The target was xanthine-guanine phosphoribosyltransferase from Euryarchaeota.

Target sequence: MLTNWDYIYNLCRNISKEVKSSGYEPDVIIALARGGWFAGRVLCDFLGLDDLSSLKIEHYIGAAAIDTGEPYIRYPLSDSVIKGKKVLIVDDIVDTGESMISAKDYIESRNPREVRTASLQYLGSSKIDPDYVGEKLEDWAWIVYPWNFMEDMISILTKGMRKDPEKLWSLEDLKHSLYTNHALDPVVFEITQPGRLPEVLEEMDRIHRTASDIIDGNKYWKLL

Starting minibinder sequence: MSEEERRRRIRELEEINDEIEEEAKKLGKGWPAKYVANILRQAGLAILENPERFRRAREKLREFARRLREGDVSKEEIYEYLRELYAIARGER

Predicted starting complex, target first:
Amino acid sequence: MLTNWDYIYNLCRNISKEVKSSGYEPDVIIALARGGWFAGRVLCDFLGLDDLSSLKIEHYIGAAAIDTGEPYIRYPLSDSVIKGKKVLIVDDIVDTGESMISAKDYIESRNPREVRTASLQYLGSSKIDPDYVGEKLEDWAWIVYPWNFMEDMISILTKGMRKDPEKLWSLEDLKHSLYTNHALDPVVFEITQPGRLPEVLEEMDRIHRTASDIIDGNKYWKLL
Amino acid sequence: MSEEERRRRIRELEEINDEIEEEAKKLGKGWPAKYVANILRQAGLAILENPERFRRAREKLREFARRLREGDVSKEEIYEYLRELYAIARGER
Repeated sequence: MLTNWDYIYNLCRNISKEVKSSGYEPDVIIALARGGWFAGRVLCDFLGLDDLSSLKIEHYIGAAAIDTGEPYIRYPLSDSVIKGKKVLIVDDIVDTGESMISAKDYIESRNPREVRTASLQYLGSSKIDPDYVGEKLEDWAWIVYPWNFMEDMISILTKGMRKDPEKLWSLEDLKHSLYTNHALDPVVFEITQPGRLPEVLEEMDRIHRTASDIIDGNKYWKLL
Repeated sequence: MSEEERRRRIRELEEINDEIEEEAKKLGKGWPAKYVANILRQAGLAILENPERFRRAREKLREFARRLREGDVSKEEIYEYLRELYAIARGER
């Protein structure tokens, strides 16, 4: 599922409408790092909020902590951020719900006035149902967010090219690989991320993931 | 194009988009309704400035809304409508 900023912005707009219609007036947004940062920032604008803070949930702090696999807060918040406040916790996706549960438990232990939760996307198999959801997904989906676009495209294209590592790939071959291997339609790609496939391929050349050449007026890429 | 005409075209797209979103909820596990509607709206908005392409795209979007009401729309049919909207936006047919 290839997303873009317009889709994400519309999800944030819809969440803000749900928050307003519910009568909930948050004092602060706490965005879960790193995926929740963009949604949290946009929701501040829609809700007229100045106060934005962040939590980072991690599994590991070193060898001593890995035996439980328990999530923890890497950078604790000052009590003044939470105490007596109406909090809205924001993340990009709630899939298992583990990170949202951990964040909610931490924040509730700091004497807030009220805590509610929001996510851009939500899987129905999650352990927690967010109070506000941009879009519910019925099945697991690999989601390419606009802030991960370059990294994810390089990974996907590299994976496809490794299936035939000696091949000289035309642009049409690469579009076909995205379609057959990842169900990414070339028209959907161009609508959602217009003109961005050549940009990805230029970056792959720059980092020496690929080399390219022009043969009879047509450009081809080879995996290095 | 006048600002009044532009607002009228946006309202027409918004009305069709609301209908598409409502009917797209019936697609089940294919594509999420808001995602589908957003892609189609962006394709429609890309051609607001061209009166002939806007008219053709509007007609195509209304045809798609009608097809969604009939039900049982496949992912391939959605791709077909997207390809046609893209061709209209580029001036290709």

All structures were computed, and every statement about binding rests on a predicted assessment of the interface, not on a measurement.

The binder mutant A33->F/Y79->R scored below the starting design, which remained the parent. In the parent, A33 of helix 2 hydrogen-bonded through its backbone to target E135, and Y79 of helix 4 packed against target V188. The mutant could not be placed reliably on the target. A bulky ring beside a backbone contact or a charge facing valine could have been responsible, but the two were not separated.

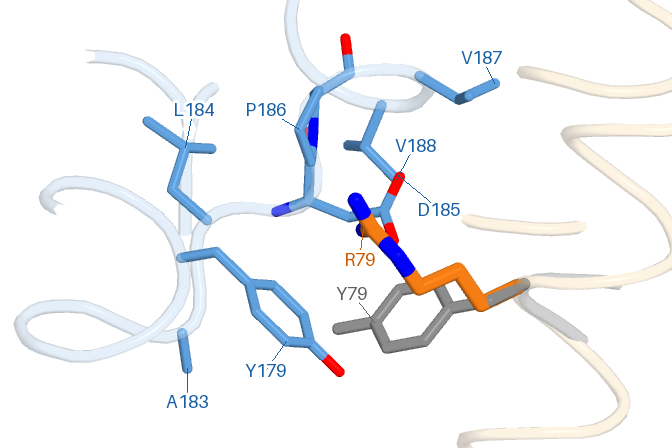
Y79->R overlaid on the parent pose near target D185, V187 and V188, with the old side chain in gray, the new one in orange and target residues in blue. The close-ups each come from a single predicted structure, whose polar contacts are dashed; the discussion ignores those that don't recur across predictions.

K34->Y ranked about level with the parent and was not retained. The lysine, in helix 2, had hydrogen-bonded to the backbone of target G134 and engaged E135, whereas tyrosine lay against target Y7 and N10 and hydrogen-bonded to the latter. The pose shifted: binder G30 replaced A33 as a backbone partner of target E135, and binder W31 reached target M1 and Y7, while Y35 lost its packing against target M1 and L2. Gains and losses apparently cancelled.

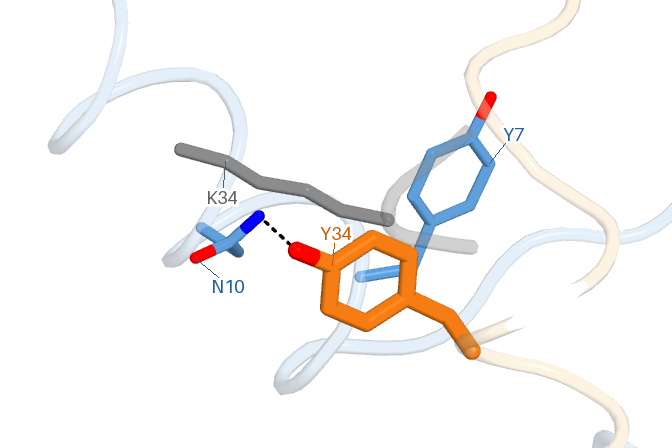
K34->Y beside target Y7 and N10, with the parent superimposed on the new pose.

The calculation disfavored K34->N/N38->F, and no dependable complex emerged. Besides shortening the side chain that had reached target G134, the pair removed the N38 amide, which had hydrogen-bonded to target D6 and rested against Y7. Phenylalanine cannot make that bond and may have been too large for the site, although either mutation could explain the result.

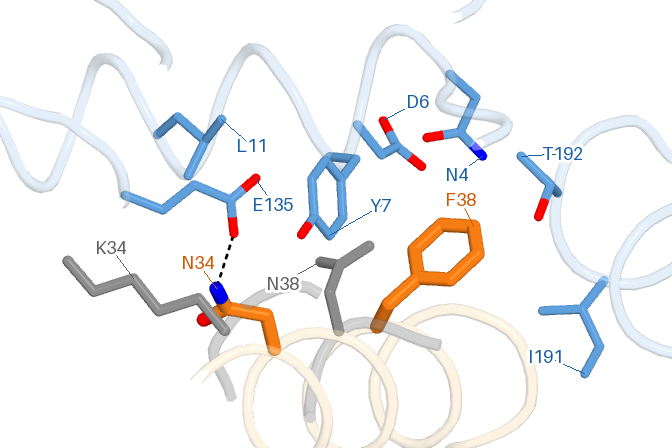
K34->N/N38->F with target N4, D6, Y7, L11 and E135.

P32->E/L45->E ranked worse than the parent. The loop residue P32 had packed against target M1 and E135, while L45 in helix 2 had no consistent target contact. The mutant's position was uncertain, so repulsion between the new E32 and target E135 remained only a plausible explanation.

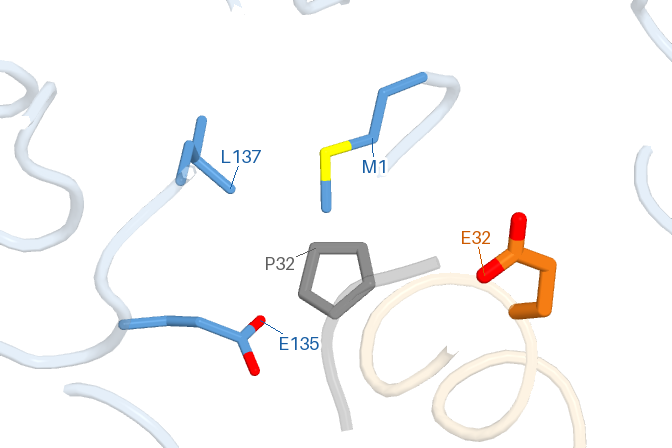
P32->E modelled in the parent pose, next to target M1, E135 and L137.

The single mutation Q42->N scored below the parent. From helix 2, glutamine had hydrogen-bonded to target N4 and lain against D6; with asparagine, the binder had no well-defined placement. Because the mutation kept the amide and removed only a methylene group, the reach of this side chain probably mattered.

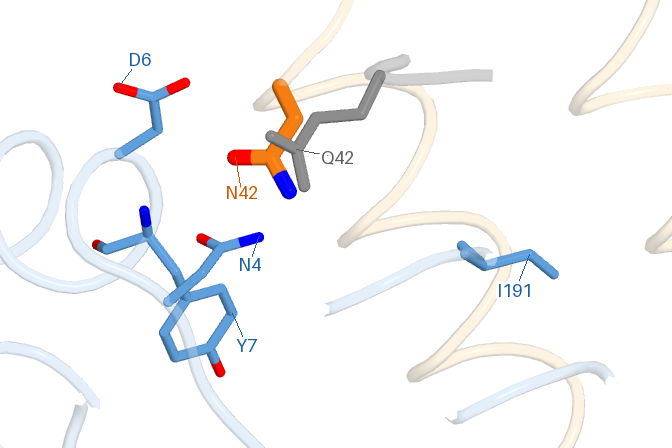
Q42->N among target N4, D6, Y7 and I191.

Y35->Q/N38->L was disfavored by the calculation. Y35 in helix 2 had packed against target M1, L2, T3 and Y7, hydrogen-bonded to the L2 backbone and used its own backbone to bond to E135. Glutamine lacks the broad aromatic face suited to that packing, and leucine cannot reproduce the bond from N38 to target D6. Either loss might explain why no reliable pose was found.

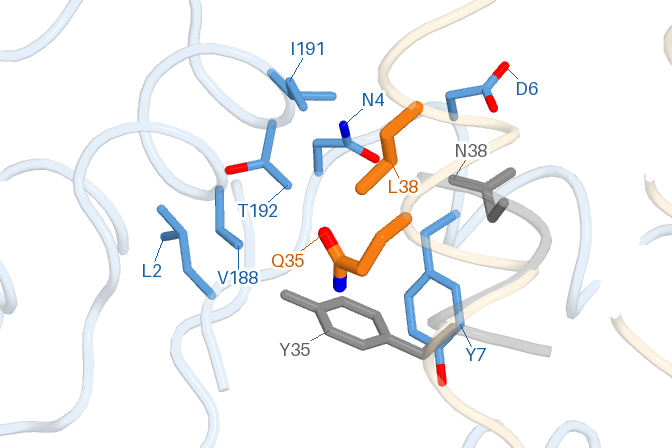
Y35->Q/N38->L placed on the parent pose, with target L2, N4, D6 and Y7.

The mutant Y35->F/L82->D ranked worse, and its interface was left unresolved. Phenylalanine preserved the ring at position 35 but lacked the hydroxyl needed to bond to the backbone of target L2. Aspartate put a charge in helix 4 where L82 had grazed target V187, V188 and I191. This nonpolar setting probably suited it poorly, so the cost could not be assigned to the hydroxyl alone.

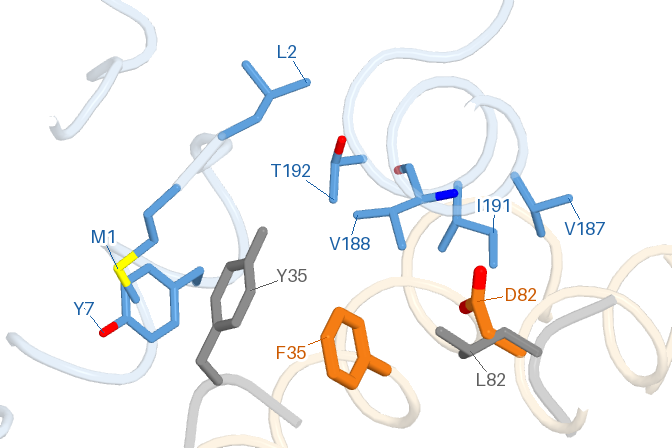
Y35->F/L82->D in the parent pose, with target L2, Y7, V187, V188 and I191.

With R41->F/L82->E, the binder scored below the parent and had no trustworthy pose. The first mutation removed the charge behind the salt bridge from helix 2 to target D6. The second again introduced a carboxylate near target V187, V188 and I191. Both were plausible liabilities, since a charge is useful beside its opposite but costly to bury among hydrocarbons.

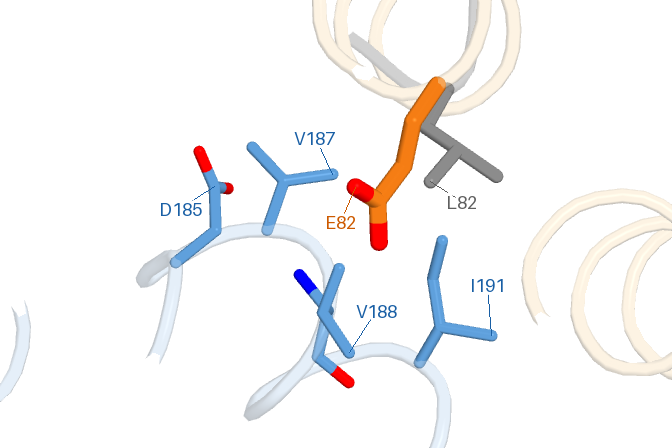
L82->E superimposed on the parent pose near target D185, V187, V188 and I191.

Y35->Q/R83->E was disfavored, leaving the starting design as the parent. R83 in helix 4 had formed a salt bridge with target D185 and packed against V187. The mutant could not be positioned with confidence, but reversing this charge would be expected to repel D185, adding to any cost of losing the Y35 ring.

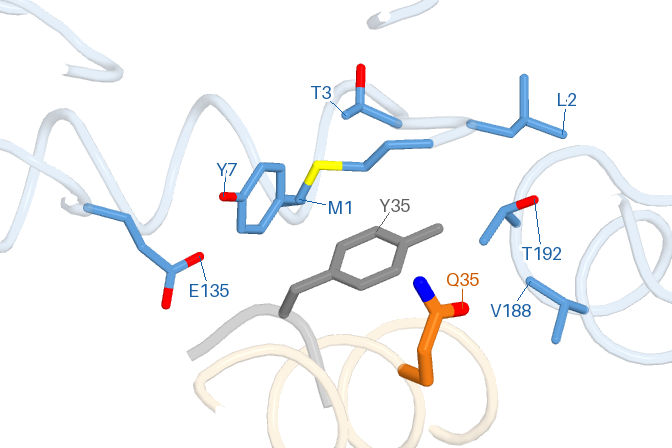
Y35->Q overlaid on the parent pose beside target M1, L2, T3 and Y7.

K34->I/I39->L scored above the starting design and became the parent. I34 gave up the lysine's hydrogen bond to target G134, kept the packing and backbone bond with E135, and added packing against Y7 and L11. Further along helix 2, L39 only brushed target V188, I191 and T192, whereas I39 had packed against the last two. Binder N38 also lost its bond to target D6. The new hydrophobic contact at position 34 may have outweighed these losses, but neither mutation was tested alone.

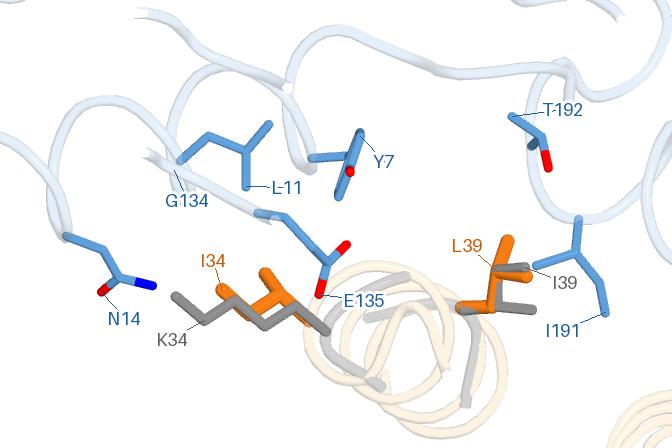
K34->I/I39->L with target Y7, L11, E135, I191 and T192.

Q42->K/Y79->I ranked far worse than the new parent. In that parent, Q42 hydrogen-bonded to and lay against target D6, and Y79 still packed against target V188. Lysine might have been expected to suit aspartate, and isoleucine to suit valine, yet no credible complex was obtained. The contacts did not explain the size of the drop.

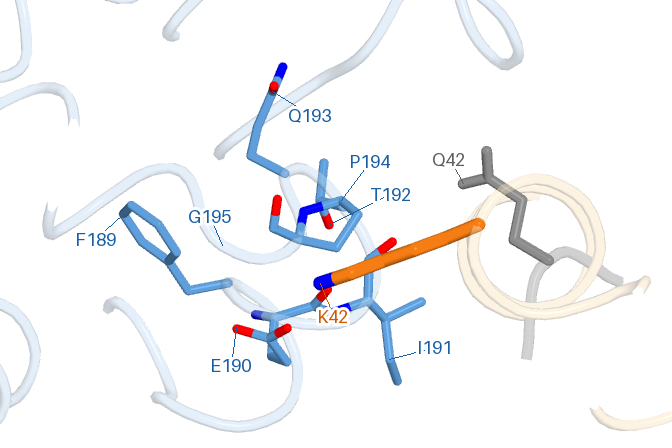
Q42->K laid onto the parent pose, with target residues F189 to G195.

The calculation disfavored P32->N/A37->G. P32 made only glancing contact with target M1, E135 and L137, binder A37 had no persistent target partner, and the mutant's placement was unreliable. Proline restrains a loop and alanine supports a helix better than glycine, so the pair may have loosened the start of helix 2.

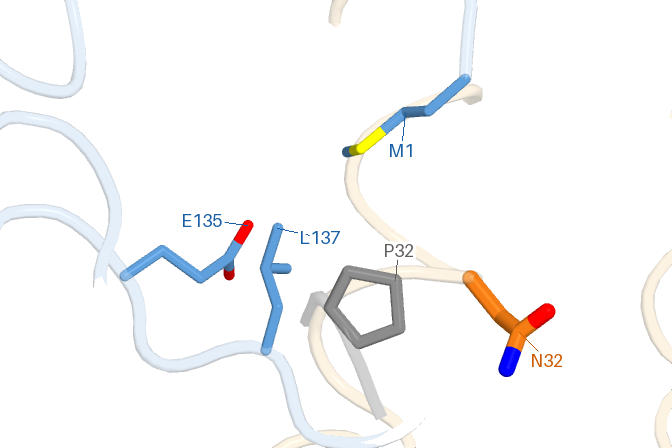
P32->N in the parent pose near target M1, E135 and L137.

K29->L/R41->K scored below the parent and gave no settled pose. The loop residue K29 had only skimmed target E138, and R41 in this parent was only marginally in contact with target D6 and N10. Such slight contacts offered no clear reason for the outcome.

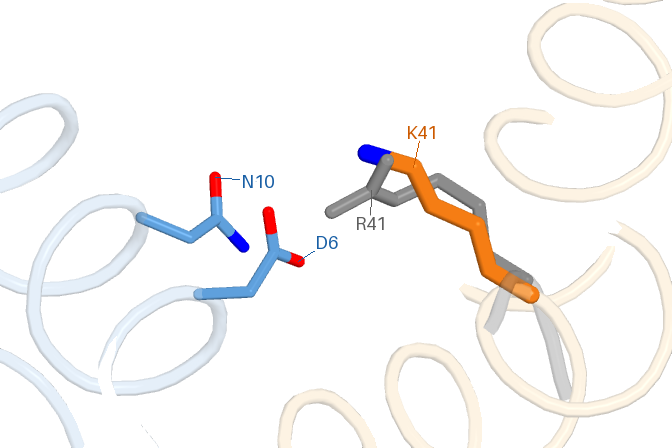
R41->K beside target D6 and N10.

K29->E/Y79->L was favored by the calculation, and both mutations were carried forward. Where lysine had scarcely reached target E138, E29 packed against target K136 and formed a salt bridge with it. At position 79, packing moved from target V188 to D185. The new charge pair was a plausible source of the gain, although its share could not be separated from that of leucine.

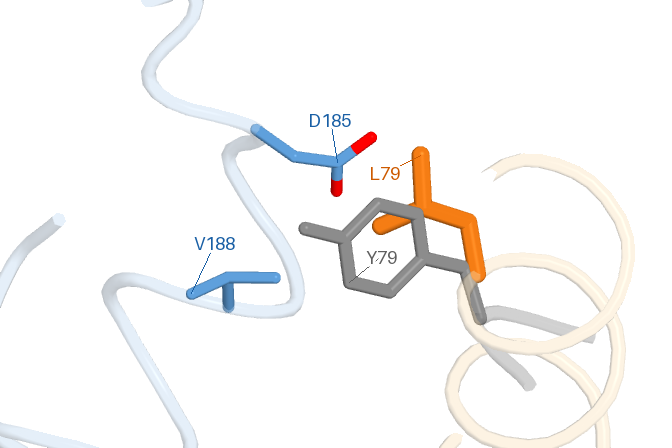
Y79->L with target D185 and V188.

P32->Q/R90->Q ranked worse than this parent. P32 had rested against target W140, whereas Q32 packed against L137; position 90 in helix 4 had no lasting target contact in either design. Binder K75 gained a salt bridge to target E138, but G30 lost its backbone-to-backbone bond with that residue, and L79 lost its packing against target D185. Removing proline may have rearranged the loop unfavorably.

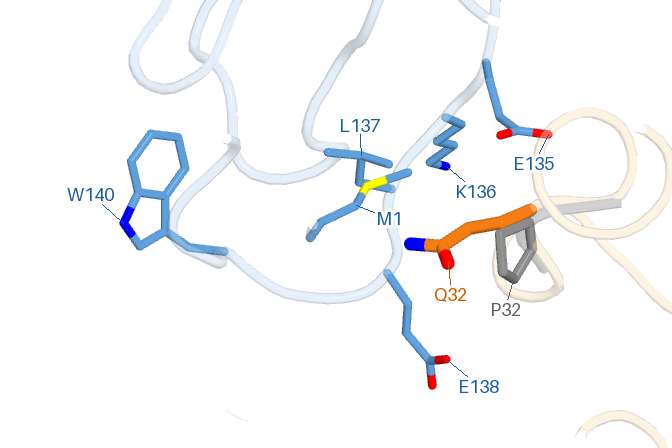
P32->Q among target M1, E135, L137, E138 and W140.

W31->S scored far below the parent, and the binder could no longer be placed reliably. The tryptophan had only light contact with target E135 and K136, too little to explain so large an effect. Its ring may instead have supported the binder loop leading into helix 2.

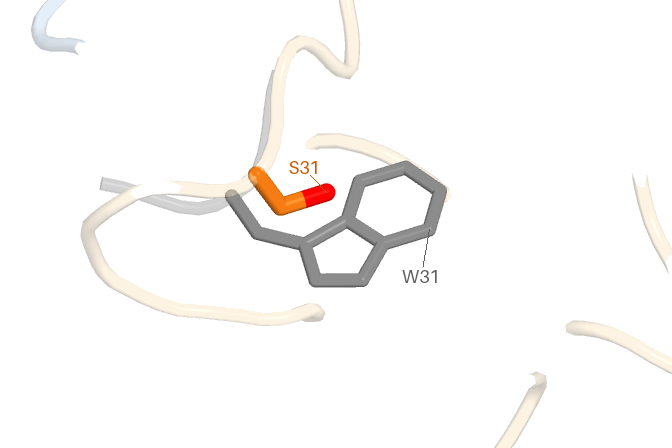
W31->S, with no target residue near enough to be drawn.

A46->M ranked better and was incorporated into the parent. Alanine at this helix 2 position had made no sustained contact with the target, whereas methionine reached I191 and packed against it. As the only mutation, it could be credited with the gain, probably because a long, flexible, nonpolar side chain covered hydrophobic surface beyond the reach of a methyl group.

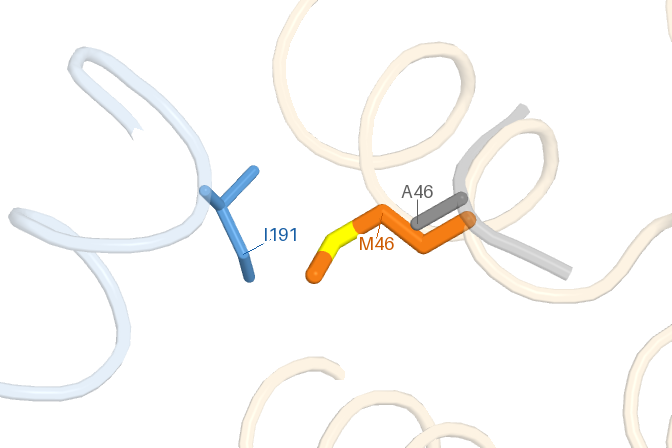
A46->M beside target I191.

W31->S/P32->Q scored below the M46 parent and was discarded. S31 lacked even the faint contact that tryptophan had made with target E135. Q32 packed against target L137, where proline had lightly touched M1, E135 and L137. As in the earlier mutants at these positions, loop shape may have mattered more than direct contact.

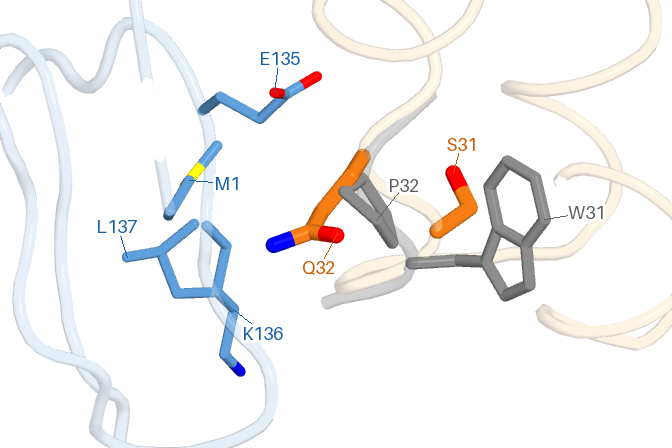
W31->S/P32->Q with target M1, E135, K136 and L137.

The best design overall carried K29->E/K34->I/I39->L/A46->M/Y79->L. It ranked far better than the starting design, and its interface was predicted with confidence.

Final minibinder sequence: MSEEERRRRIRELEEINDEIEEEAKKLGEGWPAIYVANLLRQAGLMILENPERFRRAREKLREFARRLREGDVSKEEILEYLRELYAIARGER

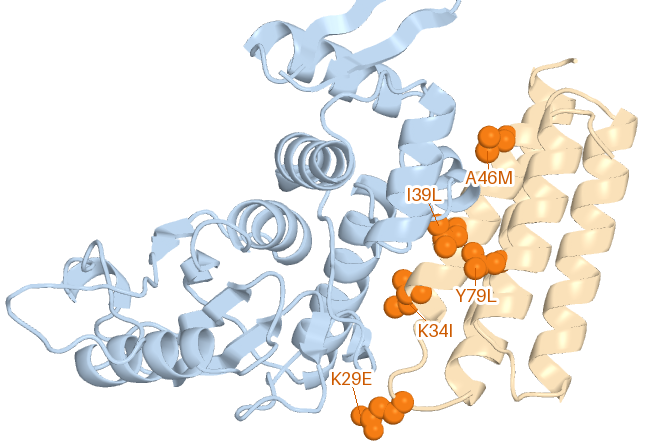
The whole final complex, with the target in pale blue, the binder in pale orange and the side chains that differ from the start as orange spheres.

Taken together, the predictions favored a binder whose helix 2 combined backbone hydrogen bonds to target E135, from positions 33 to 35, with well-placed nonpolar side chains. In the best design, I34 lay against target Y7, L11 and N14, and Y35 covered target M1, L2 and Y7 while bonding to the L2 backbone. Polar residues met the adjoining polar patch: N38 bonded to target N4, and R41 and Q42 engaged target D6. Target I191 was covered by A43, L82 and M46, the last being the only gain traced to a single mutation. Helix 4 also supplied a positive R83 and a packing L79 at target D185, an aromatic Y86 at V187 and E190, and K75 at W140. In the loop, an acidic residue at position 29 complemented target K136.

The predictions argued most directly against shortening Q42 to asparagine and replacing W31 with serine. On the less certain evidence of paired mutations, they also disfavored replacing P32, Y35, N38 or R41, placing an acid at position 82, and reversing the charge at position 83. The favored binder kept W31 and P32 in its loop, met the target's hydrophobic patches with nonpolar side chains long enough to reach them, and set opposite charges against target D6, K136 and D185.